The target is limonene-1,2-epoxide hydrolase from Pseudomonadota: MTAPDDITALARRFFDAIEQGDIATVRAIYAPDAVIWHNTDELDSTPAENAEVLQGFIDRIRERRYENRRVDVFPGGFVQQHLLTGLHRNGQRLRLVACIVCRVSNGRITRLDEYFDSAAVAPWRA

The starting antibody Fv, numbered sequentially along each chain, is: VH: EVQLVQSGAEVKKPGSSVKVSCKASGYTFLDYIISWVRQAPGQGLEWMGEIIPKYGTAYYAQKFQGRVTITADESTSTAYMELSSLRSEDTAVYYCARGLGVMIFVLAYWGQGTLVTVSS VL: NFMLTQPHSVSESPGKTVTISCTRSSGVSNLKRLQWYQQRPGSAPTTVIYRGIVRPSGVPDRFSGSIDSSSNSASLTISGLKTEDEADYYCQSVDYSKLHFVFGGGTKLTVL

Every structure and every effect on binding described here comes from computation, not from experiment.

What does light-chain L99M do to a position that rests against target R60 and R125? Predicted affinity rises sharply, making this the best design so far. Methionine meets the same arginines, while heavy-chain V102 gains contact with target V121 and heavy-chain M103 loses target R125. The flexible, unbranched side chain may fit along the arginines more easily, though the contacts hardly explain so large a gain.

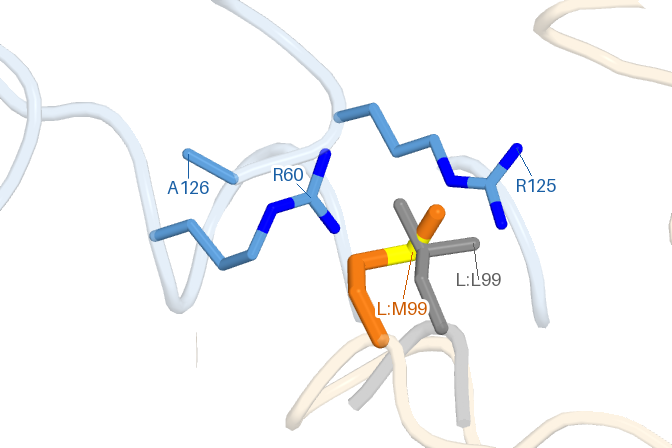
Light-chain L99M, with the old side chain in gray, the new in orange, and target R60, R125 and A126 in blue. In every panel, a dashed line is a polar contact in that particular model; only those that persist from model to model count as bonds in the text.

What about heavy-chain Y55G, where tyrosine hydrogen-bonds to the backbone of target A119 and lies against P123? The swap is expected to hurt, so tyrosine stays. Glycine makes no lasting contact, and although heavy-chain M103 regains target R125, that apparently cannot replace the ring and its hydrogen bond.

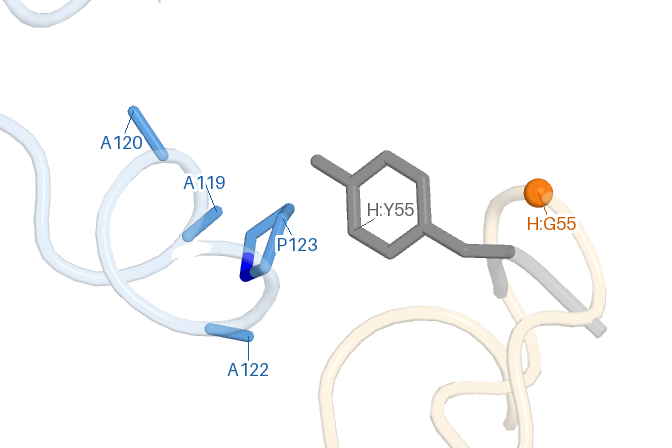
Heavy-chain Y55G beside target A119, A120, A122 and P123.

How do heavy-chain K54L and F105Y fare together? The lysine only grazes target A119, while the phenylalanine presses against target R125. The predicted effect is strongly negative, and neither swap is kept. This candidate cannot be placed reliably on the target, leaving no contacts to suggest which swap is responsible.

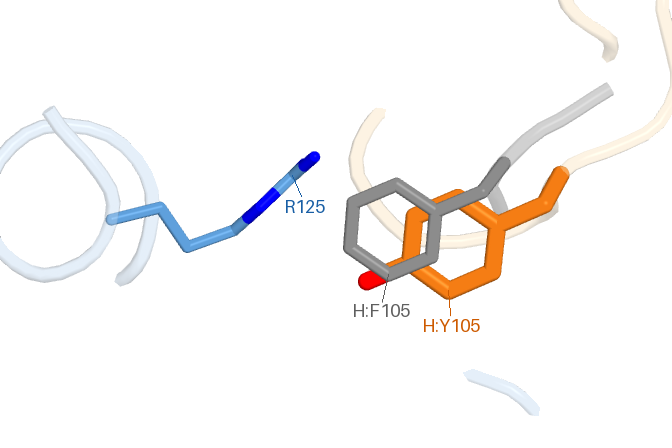
Heavy-chain F105Y next to target R125.

What if heavy-chain L100E is paired with light-chain M99I? The leucine has no consistent target contact, and the methionine lies along target R60 and R125. Predicted affinity falls far below that of the best design so far, and no dependable binding arrangement emerges. A new charge in heavy-chain CDR3 could be costly, as could branching near the backbone at light-chain 99.

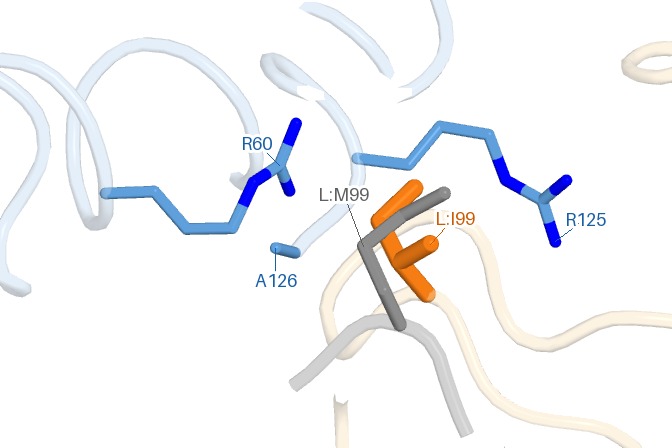
Light-chain M99I with target R60, R125 and A126.

What does heavy-chain F105Y do alone, adding a hydroxyl to the ring that meets target R125? It is predicted to be highly deleterious, again with no trustworthy model of the complex. This swap is therefore enough to account for the earlier loss alongside heavy-chain K54L. Perhaps the hydroxyl has too little room, or is buried without a hydrogen-bond partner.

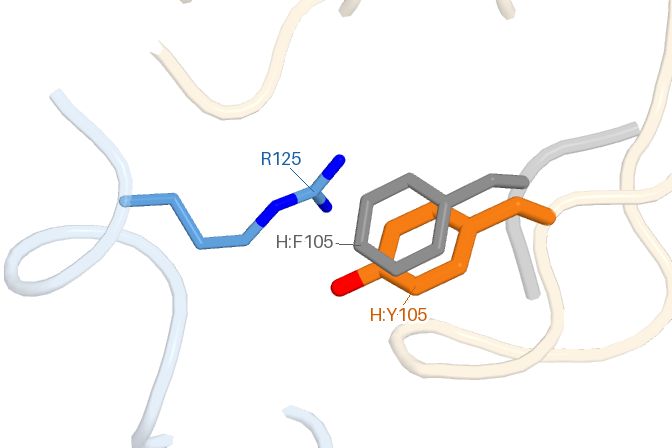
The single swap heavy-chain F105Y beside target R125.

What happens with heavy-chain M103G and light-chain N30G? The methionine touches target T40 and V121, and the asparagine touches target E49. Predicted affinity is much lower, and the binder's position becomes uncertain. Glycine removes both side chains and can loosen both loops, so either swap or both could be to blame.

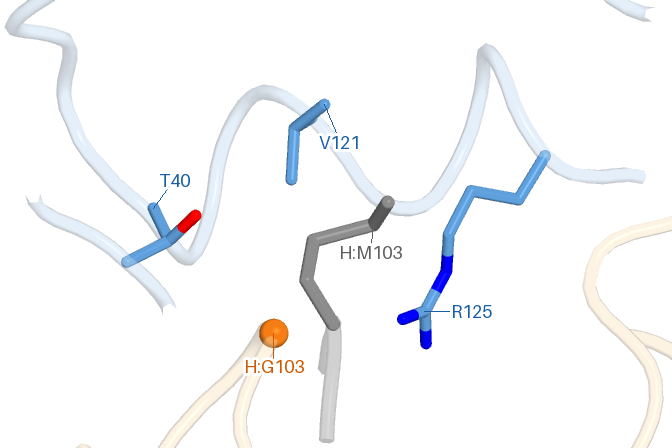
Heavy-chain M103G near target T40, V121 and R125.

How does the design respond to heavy-chain K54S with light-chain F101M? The old residues just brush target A119 and R125, respectively. The pair is predicted to be neutral and is not carried forward. Neither new residue holds a target contact, though the backbone of light-chain N30 gains a hydrogen bond to target E52. Both swapped positions seem peripheral.

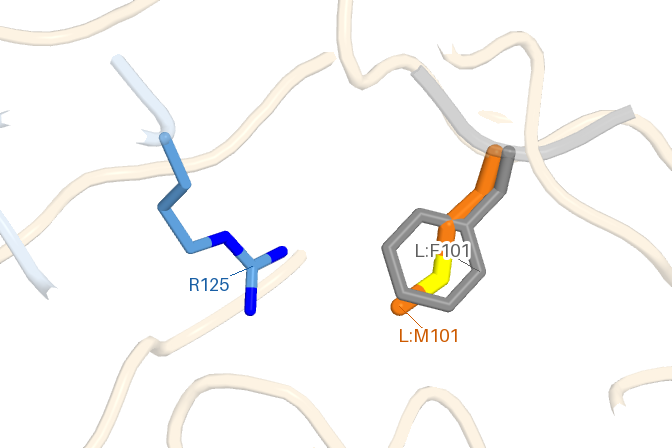
Light-chain F101M alongside target R125.

What of heavy-chain F105L with light-chain S29D? The phenylalanine sits against target R125, and the serine skims target E49. This candidate is expected to hurt binding badly, and its bound arrangement is unresolved. Leucine lacks the flat face that suits an arginine, and aspartate may be repelled by target E49, but the effects cannot be separated here.

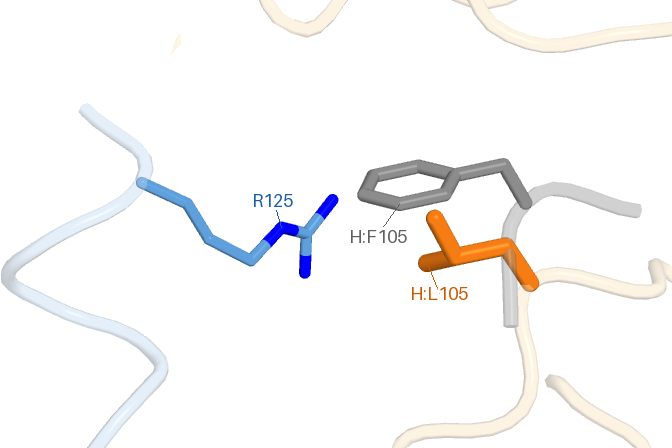
Heavy-chain F105L next to target R125.

Does heavy-chain Y59L, replacing a ring that leans on target A126, make a difference? Predicted affinity is essentially unchanged, and tyrosine stays. Leucine only just reaches the alanine, which suggests that close packing here contributes little.

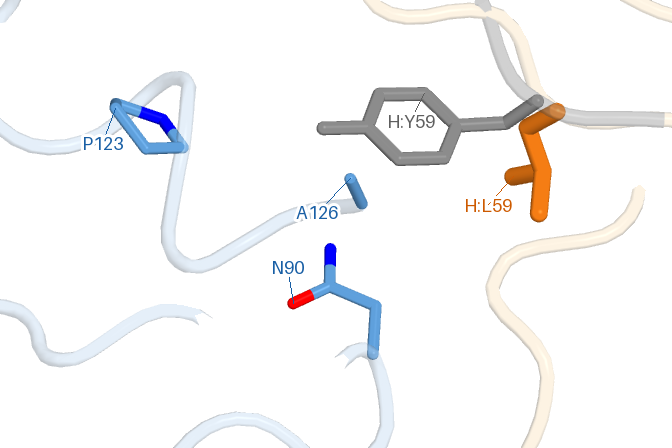
Heavy-chain Y59L with target N90, P123 and A126.

How does light-chain M99Y compare, putting a ring where methionine meets target R60 and R125? The predicted effect is neutral, so methionine is retained. Tyrosine touches both arginines too. Reach may matter more than exact chemistry, since these two longer side chains both outrank leucine.

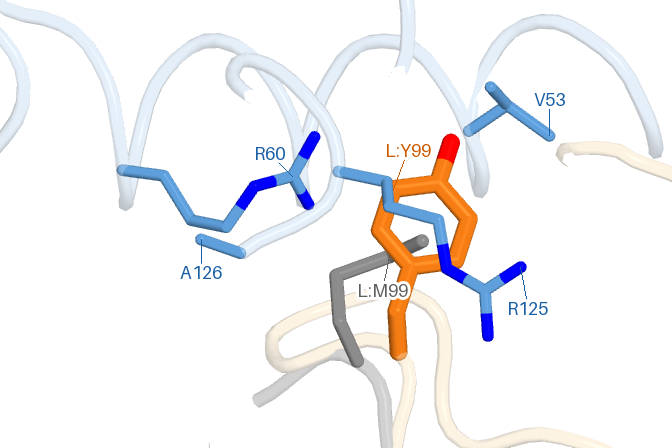
Light-chain M99Y among target V53, R60, R125 and A126.

What follows from heavy-chain F105T plus light-chain N30E, at positions touching target R125 and E49, respectively? Predicted affinity falls steeply, with no convincing placement on the target. Threonine gives up the ring, and glutamate brings negative charge toward an acidic patch. Either could matter, though every candidate that replaces heavy-chain F105 has fared poorly.

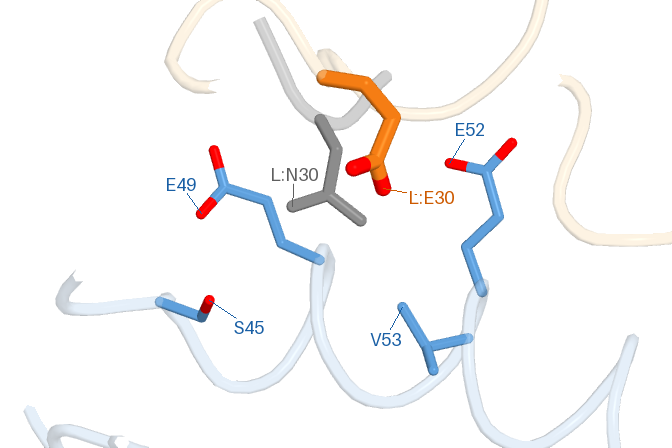
Light-chain N30E near target S45, E49, E52 and V53.

Where does combining heavy-chain Y59I and M103V lead? The tyrosine contacts target A126, and the methionine spans target T40 and V121. The pair is predicted to be severely deleterious, and the complex is too uncertain to inspect. Because heavy-chain 59 tolerates leucine, suspicion falls on valine's short reach at 103, but isoleucine at 59 is not tested alone.

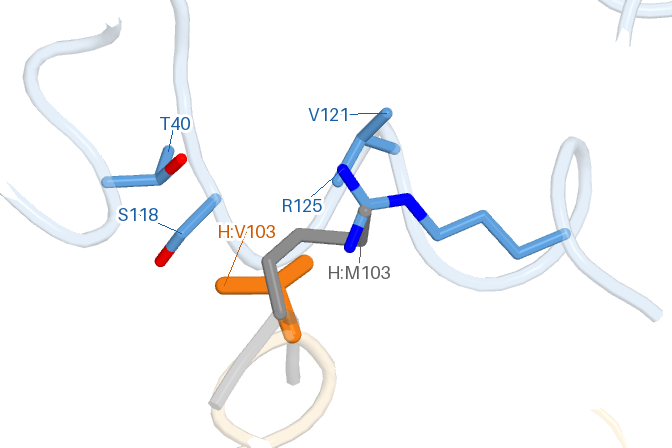
Heavy-chain M103V with target T40, S118, V121 and R125.

What do heavy-chain G99L and light-chain S97I do together? The glycine has no stable target contact, while the serine makes a backbone hydrogen bond to target R89. The predicted effect is positive, and both swaps join the best design so far.

The isoleucine lies against target E52 and Q55, with a backbone hydrogen bond to R60, and the leucine grazes target R125. Light-chain V28 adds packing and a backbone hydrogen bond to target E52, while heavy-chain V102 loses target V121 and light-chain M99 loses target R125. Fuller coverage of the target helix plausibly explains the gain, although neither swap is isolated.

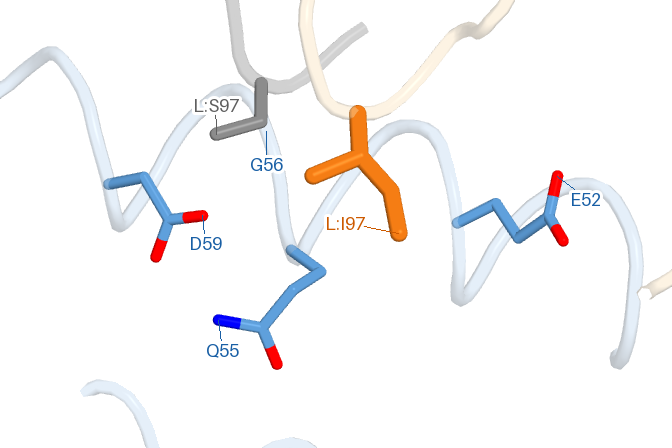
Light-chain S97I beside target E52, Q55, G56 and D59.

How about heavy-chain L99F with light-chain Y96F? The leucine lightly touches target R125, and the tyrosine rests on target V53. Predicted affinity is far lower, so both swaps are dropped. Light-chain F96 still meets target V53, but heavy-chain F99 finds no lasting contact. Heavy-chain I33 and I104 lose target R125 and D41, respectively, even as heavy-chain M103 and light-chain M99 regain R125. The bulky ring at heavy-chain 99 may be displacing its neighbors.

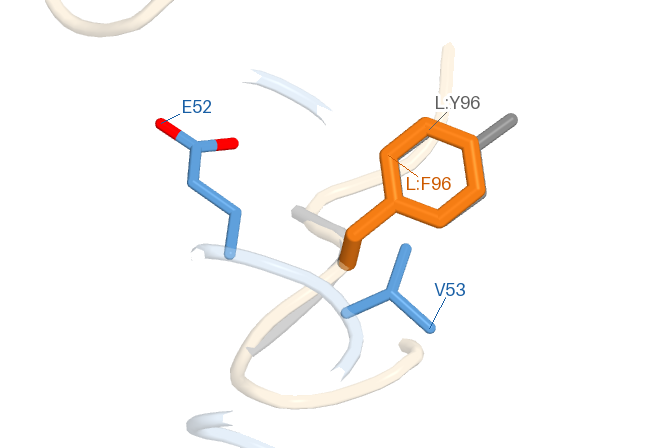
Light-chain Y96F with target E52 and V53.

And if light-chain Y96F is paired with heavy-chain T57N? The tyrosine again starts against target V53, and the threonine makes glancing contact with target N90, Q92 and A126. This candidate is predicted to be beneficial, and both swaps are kept. Asparagine hydrogen-bonds to target Q92, while phenylalanine stays on V53. Heavy-chain Y55 picks up target A122, heavy-chain M103 picks up R125, and light-chain M99 picks up A126.

The new hydrogen bond is a likely contributor, though the credit cannot be divided. Since light-chain Y96F appears in both a gain and a loss, the preceding loss more probably stems from heavy-chain L99F.

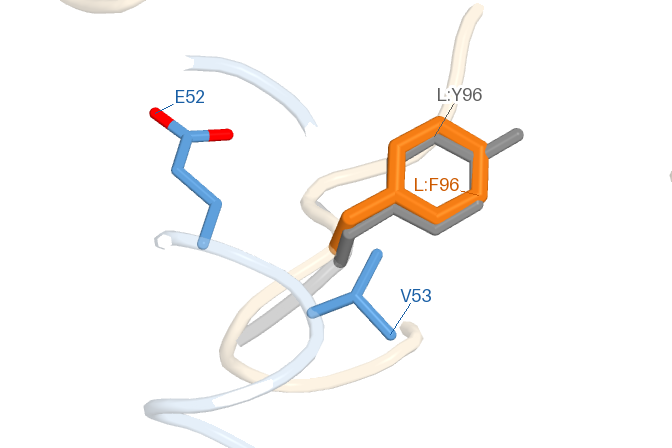
Light-chain Y96F, shown again beside target E52 and V53.

The best design overall carries heavy-chain T57N and G99L with light-chain Y96F, S97I and L99M, and its predicted affinity is far higher than the starting design's: VH: EVQLVQSGAEVKKPGSSVKVSCKASGYTFLDYIISWVRQAPGQGLEWMGEIIPKYGNAYYAQKFQGRVTITADESTSTAYMELSSLRSEDTAVYYCARLLGVMIFVLAYWGQGTLVTVSS VL: NFMLTQPHSVSESPGKTVTISCTRSSGVSNLKRLQWYQQRPGSAPTTVIYRGIVRPSGVPDRFSGSIDSSSNSASLTISGLKTEDEADYYCQSVDFIKMHFVFGGGTKLTVL

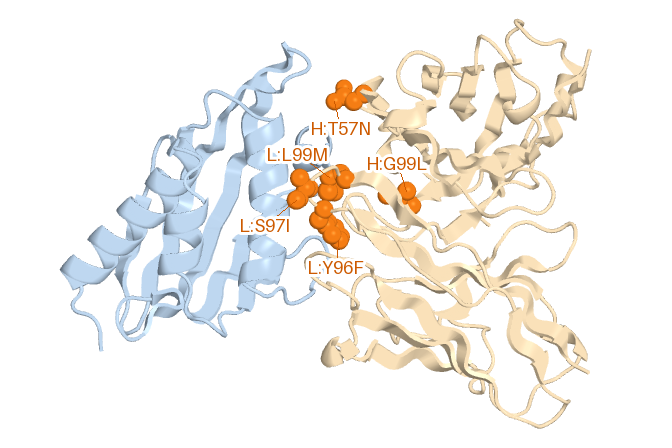
The whole final complex, with the target in pale blue, the binder in pale orange and the side chains that differ from the start as orange spheres.

So what does this target want from a binder? Around target R125, the predictions favor a negative charge amid nonpolar packing: heavy-chain E50 supplies the salt bridge, with I33, M103 and especially the phenylalanine at 105 alongside. They also favor heavy-chain tyrosine at 55 for the target's A119 backbone and P123, and, less certainly, a long side chain at heavy-chain 103 and a hydrogen-bonding one at 57 for target Q92.

On the light-chain side, the favored model answers acidic target D41, E49 and E52 with basic R24, K32 and R33, although no swap tests these. It places hydrophobic light-chain F96 and I97 against the target helix, and light-chain 99 does best with methionine or tyrosine.

The predictions argue against replacing heavy-chain F105, even with tyrosine, or stripping heavy-chain Y55 to glycine. On the weaker evidence of paired swaps, they also discourage shortening heavy-chain M103, putting a ring at heavy-chain 99, and adding acidic side chains near target E49.